User: What surface does this binder cover? The target is an ArsR regulatory protein from Nocardiopsis sp. JB363, and the binder is a 91-residue minibinder.

Target: MASPEAESARAALPNAEGVEAVIETARAFADPTRLRISLALKGAGELCVSDLAWICSIRQNLASHHLRRLRAAALVGSRREGTVILYRLRPLAVELLGLLVPEPEDPAQGQG

Starting binder: GRWERRLERVMSRFERRLRRQPPTDVAGFMAAHNPAALQVDRIADEIRRAGGGPESERLADRLSREAERRFARELRRLKRGLREAARRRAA

Advisor: It covers a largely nonpolar patch formed by the target's Ala21, Val22, Thr25, Ala74, Pro91, Leu92 and Leu96, bordered by charged residues such as Glu17, Arg71, Arg80, Arg90 and Glu95. The binder's second and third helices supply most of the contacts. All structures and binding effects here are computed, not measured.

User: What does R17N do in the binder's first helix?

Advisor: It is predicted to be neutral. The binder's Arg17 forms a salt bridge with the target's Glu17, while the shorter, uncharged asparagine makes no lasting contact. That ion pair appears dispensable, and the starting design remains the parent, on which the next variant is built.

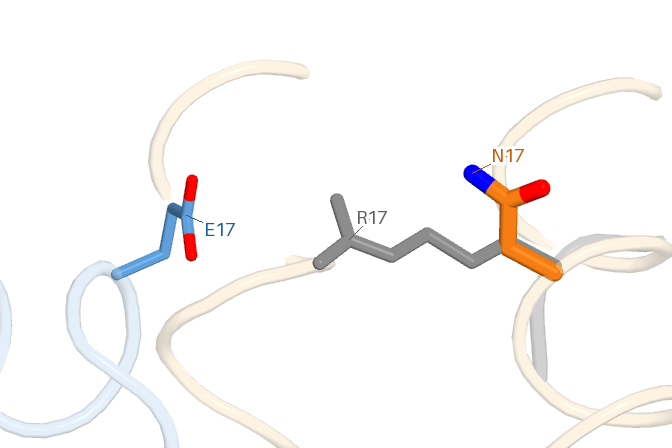
R17N beside the target's Glu17, with the old side chain in gray, the new one in orange and target residues in blue. Dashes in these pictures mark polar contacts in a single prediction; only those that persist from model to model count as bonds in the text.

User: And N34S, in the second helix?

Advisor: This substitution is expected to hurt. Asn34 rests against the target's Ala74, whereas serine only grazes Ala73 and Ala74. The binder's Met30 also loses contact with the target's Leu96. Serine may be too short to fill the space, so the parent keeps asparagine.

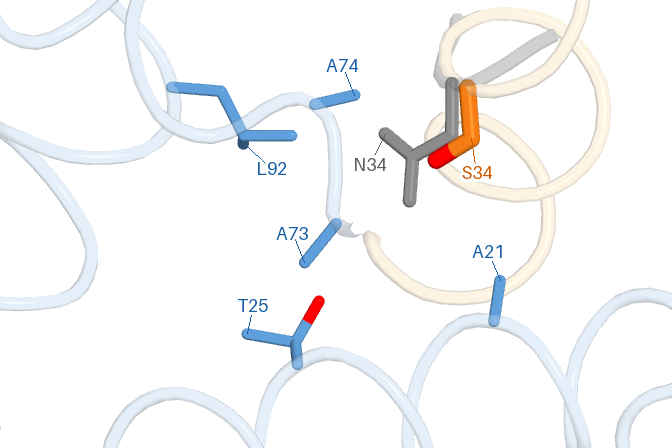
N34S with the target's Ala21, Thr25, Ala73 and Ala74.

User: What about N34M at the same position?

Advisor: Predicted affinity is essentially unchanged. Methionine keeps the contact with the target's Ala74 and extends to Ala21, Glu24 and Ala73, but the binder's Met30 again parts from Leu96. The added packing may offset that loss without exceeding it, and the variant is not carried forward.

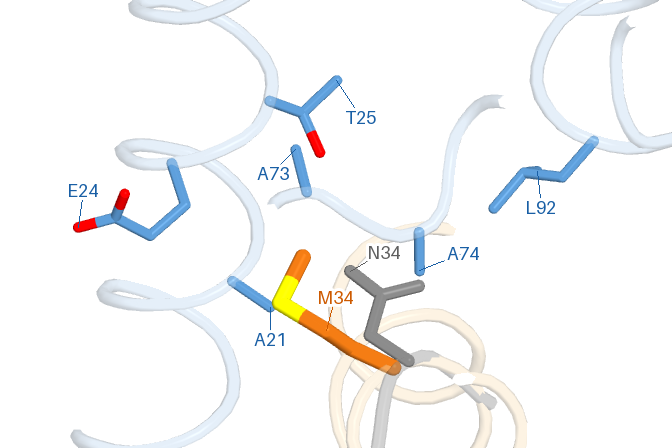
N34M with the target's Ala21, Glu24, Ala73 and Ala74.

User: How does E68M fare in the third helix?

Advisor: It is predicted to be neutral. Glu68 only brushes the target's Pro91, while methionine settles against the ring. A nonpolar side chain suits proline, but this extra contact seems to add little, and Glu68 stays.

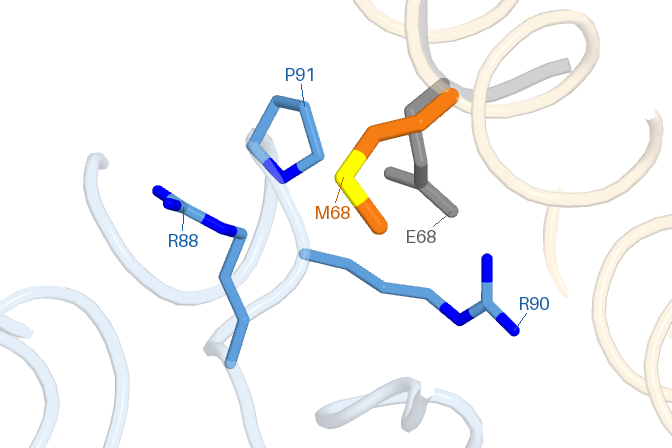
E68M near the target's Arg88, Arg90 and Pro91.

User: What happens with L38E?

Advisor: Predicted affinity falls. Leu38, in the second helix, lies against the target's Ala72 and Ala74; glutamate makes only a glancing contact with Ala72. Alanine methyl groups offer a carboxylate nothing to pair with, which probably explains the cost. A new salt bridge between the binder's Arg65 and the target's Glu46 does not make up for it, and leucine is retained.

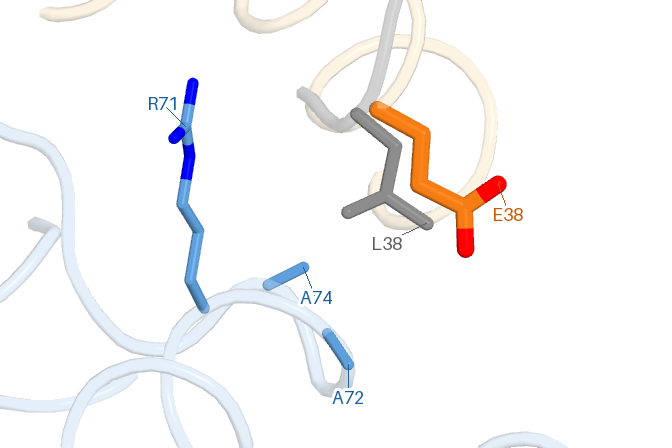
L38E with the target's Arg71, Ala72 and Ala74.

User: And M30F?

Advisor: This is a predicted gain. Met30, in the second helix, sits among the target's Ala21, Val22, Thr25, Leu92 and Leu96, and phenylalanine touches the same residues. The broad, rigid ring plausibly fills this hydrophobic pocket more snugly than a flexible chain. The binder's Asn34 also gains a hydrogen bond to the target's Thr25. This variant becomes the parent.

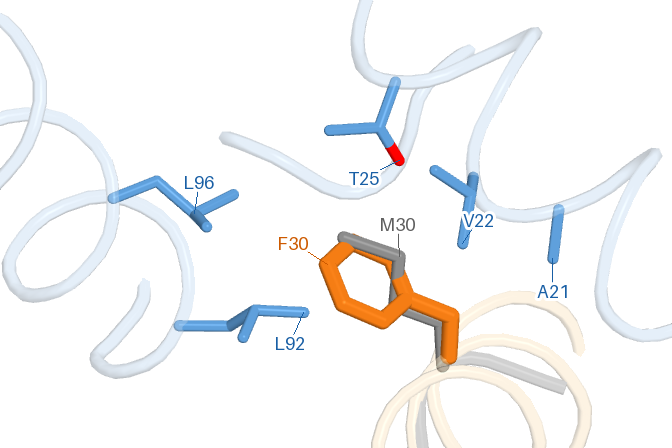
M30F among the target's Ala21, Val22, Thr25, Leu92 and Leu96.

User: What does F30L do to that parent?

Advisor: It is predicted to impair binding. Leucine still meets the target's Ala21, Val22 and Leu92 but no longer reaches Thr25 or Leu96. The binder's Asn34 loses its hydrogen bond to Thr25, and its Ala37 comes away from the target's Arg90. Being hydrophobic is apparently not enough without the size and shape to span the pocket. Phe30 stays.

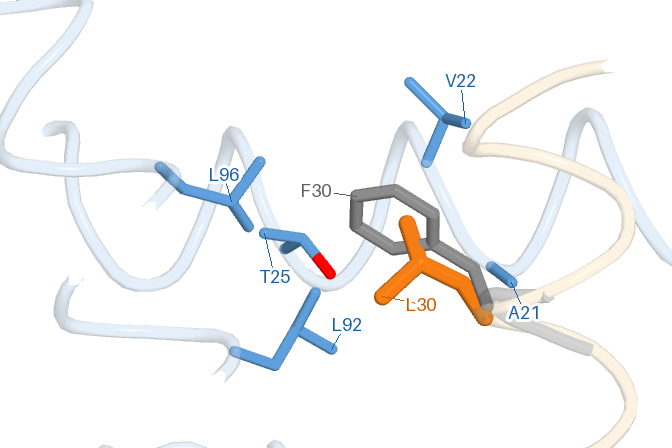
F30L among the target's Ala21, Val22, Thr25, Leu92 and Leu96.

User: What about its neighbor, with A31H?

Advisor: The substitution is predicted to be deleterious. Histidine lies against the target's Glu17, as Ala31 does, but the salt bridge from the binder's Arg17 to that glutamate disappears. Since R17N gives up that bridge at no predicted cost, crowding by the larger ring is the likelier cause. Alanine is kept.

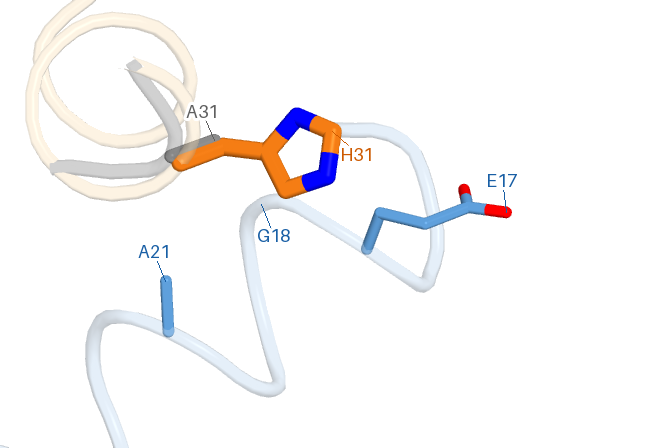
A31H with the target's Glu17, Gly18 and Ala21.

User: How does D45E turn out?

Advisor: Predicted affinity holds about level. Asp45, in the second helix, pairs with the target's Arg71, while the longer glutamate finds no stable partner. The binder's Arg48 also moves away from Arg71, perhaps easing repulsion enough to balance the lost salt bridge. The parent is unchanged.

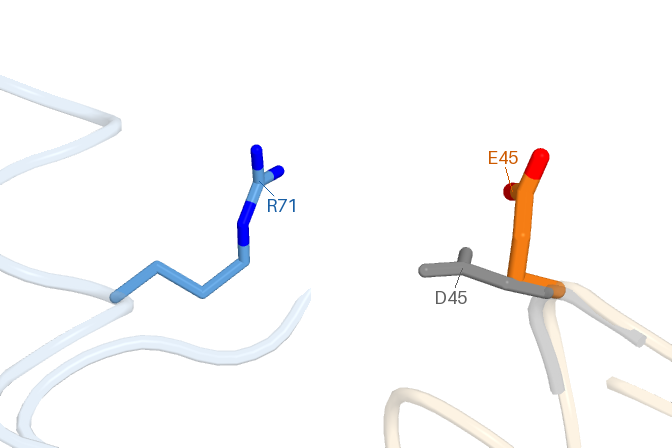
D45E beside the target's Arg71.

User: And the same swap in the third helix, D61E?

Advisor: It is predicted to be neutral. Either acid leans on the target's Arg79, so the extra methylene brings no new interaction. The binder's Arg48 again draws away from the target's Arg71, without evident benefit. Asp61 stays.

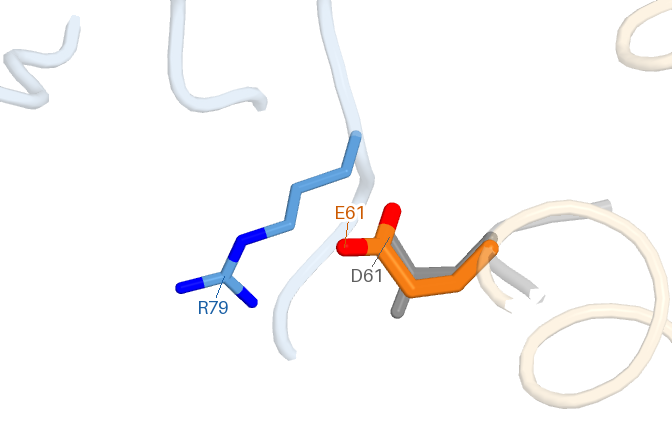
D61E beside the target's Arg79.

User: What does E68D do?

Advisor: It is expected to help. In the current parent, Glu68 lies along the target's Arg90 and forms a salt bridge with it. Aspartate bridges to both Arg88 and Arg90 and also rests on Pro91. The shorter side chain seems to hold its charge where both arginines can use it, something the methionine in E68M cannot offer. The parent now carries M30F and E68D.

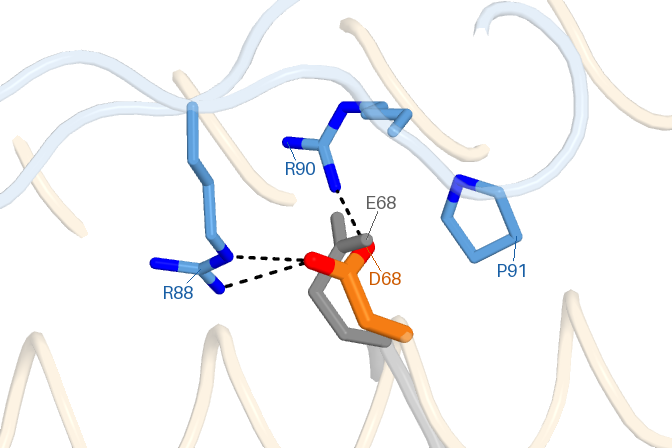
E68D with the target's Arg88, Arg90 and Pro91.

User: What about L75I, farther along that helix?

Advisor: No real change in binding is predicted. Isoleucine covers the target's Pro91, Leu92 and Glu95 just as Leu75 does. The site appears to accept either branching pattern in an aliphatic side chain of this size, and the parent keeps leucine.

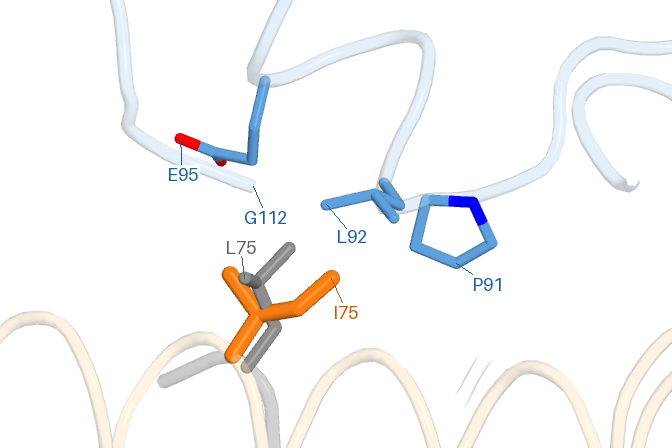
L75I with the target's Pro91, Leu92 and Glu95.

User: How does A31R fare?

Advisor: Predicted affinity falls. Arginine trades alanine's contact with the target's Glu17 for packing on Gly18 and a hydrogen bond to its backbone, and the binder's Arg17 loses its salt bridge to Glu17. Taken with A31H, this suggests that bulk fits poorly so close to the target's helix, even when it adds a hydrogen bond. Ala31 stays.

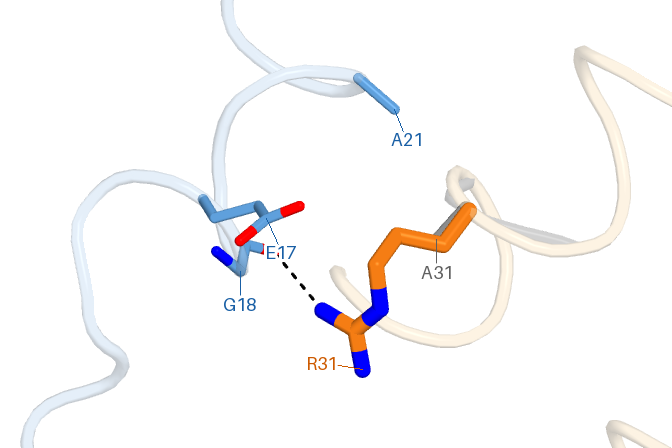
A31R with the target's Glu17, Gly18 and Ala21.

User: And L75H?

Advisor: That is a large predicted loss. Histidine remains against the target's Leu92 and Glu95 but gives up Pro91, which both leucine and isoleucine cover. A flat, polar ring is probably a poor match for the nonpolar surface of proline and leucine, so Leu75 is retained.

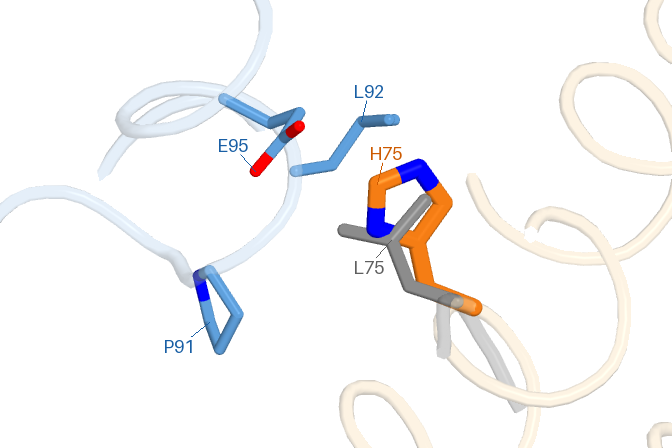
L75H with the target's Pro91, Leu92 and Glu95.

User: What happens with A37W in the second helix?

Advisor: It is predicted to impair binding severely. Tryptophan touches the target's Ala74 and Arg90, as alanine does, but the binder's Asp41 loses its salt bridge to Arg90. The binder's Arg48 and Glu57 gain hydrogen bonds to the backbone of the target's Ser78 and Arg80, respectively. These shifts suggest that the indole is too large for the gap and nudges the binder out of place. Alanine stays.

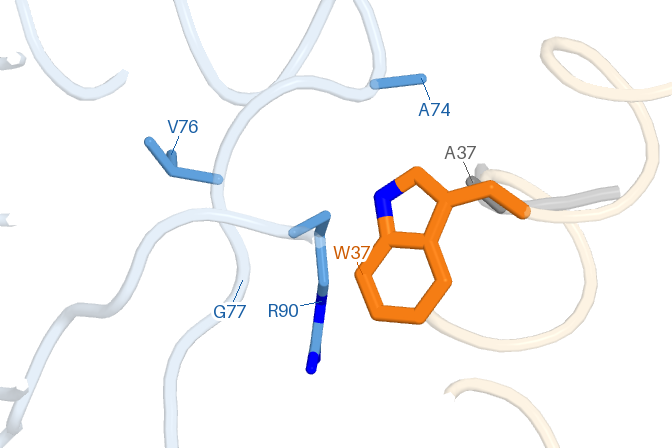
A37W with the target's Ala74, Val76, Gly77 and Arg90.

User: What does N34V do?

Advisor: It is expected to hurt. Valine keeps the contact with the target's Ala74 but cannot make the hydrogen bond to Thr25 that Asn34 has in this parent. The binder's His33 picks up a contact with Ala74, which does not compensate. As with serine, short reach may be part of the problem, since the longer methionine is tolerated in the starting design. Asn34 is kept.

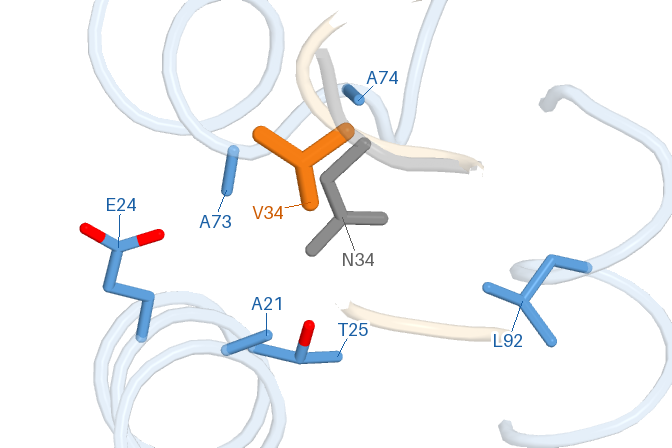
N34V with the target's Ala21, Thr25, Ala73 and Ala74.

User: And D41N?

Advisor: This is predicted to be neutral. Asp41, in the second helix, forms salt bridges with the target's Arg71 and Arg90, plus a backbone hydrogen bond with Arg71. Asparagine gives these up but still rests on Arg71 and hydrogen-bonds to Arg90. Elsewhere, the binder's Ala37 leaves Arg90, while its Asp61 gains a salt bridge to the target's Arg88. The changes may roughly cancel, and the parent keeps aspartate.

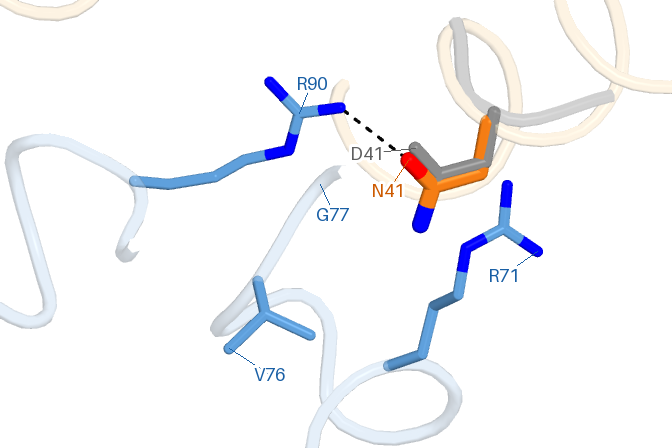
D41N with the target's Arg71, Val76, Gly77 and Arg90.

User: What about F30M?

Advisor: Predicted affinity falls sharply. Methionine touches the target's Ala21, Val22, Thr25 and Leu96 but misses Leu92, and the hydrogen bond from the binder's Asn34 to Thr25 is lost. As with leucine, the pocket seems less well filled and the neighboring polar contact less well supported. Phe30 stays.

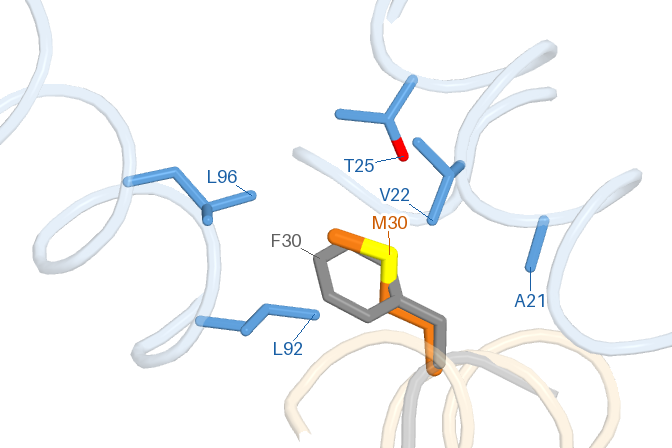
F30M among the target's Ala21, Val22, Thr25, Leu92 and Leu96.

User: Which design comes out best, and what does this target want from a binder?

Advisor: The best carries M30F and E68D. Its modelled interface is confident, and it shows a large predicted gain over the start.

Final binder: GRWERRLERVMSRFERRLRRQPPTDVAGFFAAHNPAALQVDRIADEIRRAGGGPESERLADRLSREADRRFARELRRLKRGLREAARRRAA

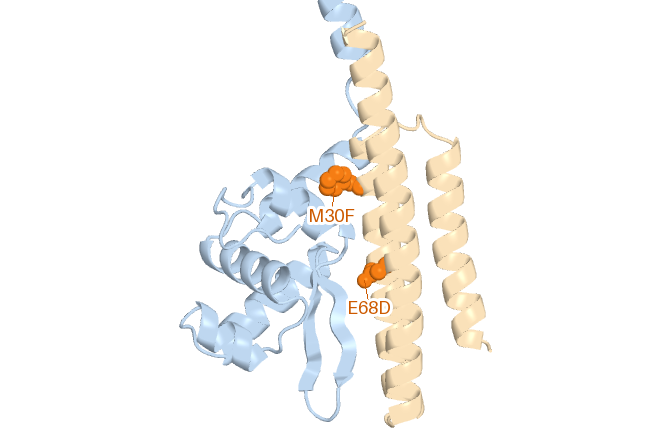
The whole final complex, with the target in pale blue, the binder in pale orange and the side chains that differ from the start as orange spheres.

The predictions favor a well-filled nonpolar center. Binder position 30 does best with phenylalanine in the pocket lined by the target's Ala21, Val22, Thr25, Leu92 and Leu96. Position 75 suits leucine or isoleucine over the target's Pro91 and Leu92, and position 38 suits leucine against its Ala72 and Ala74. Asparagine at 34 supplies a hydrogen bond to the target's Thr25, and aspartate at 68 engages its Arg88 and Arg90. The salt bridges from binder positions 17, 41 and 45 appear individually expendable.

The predictions disfavor leucine or methionine at 30, serine or valine at 34, a negative charge at 38 and a polar ring at 75. They also argue against bulk at 31 and 37, where alanine seems to let the binder's helix lie close to the target.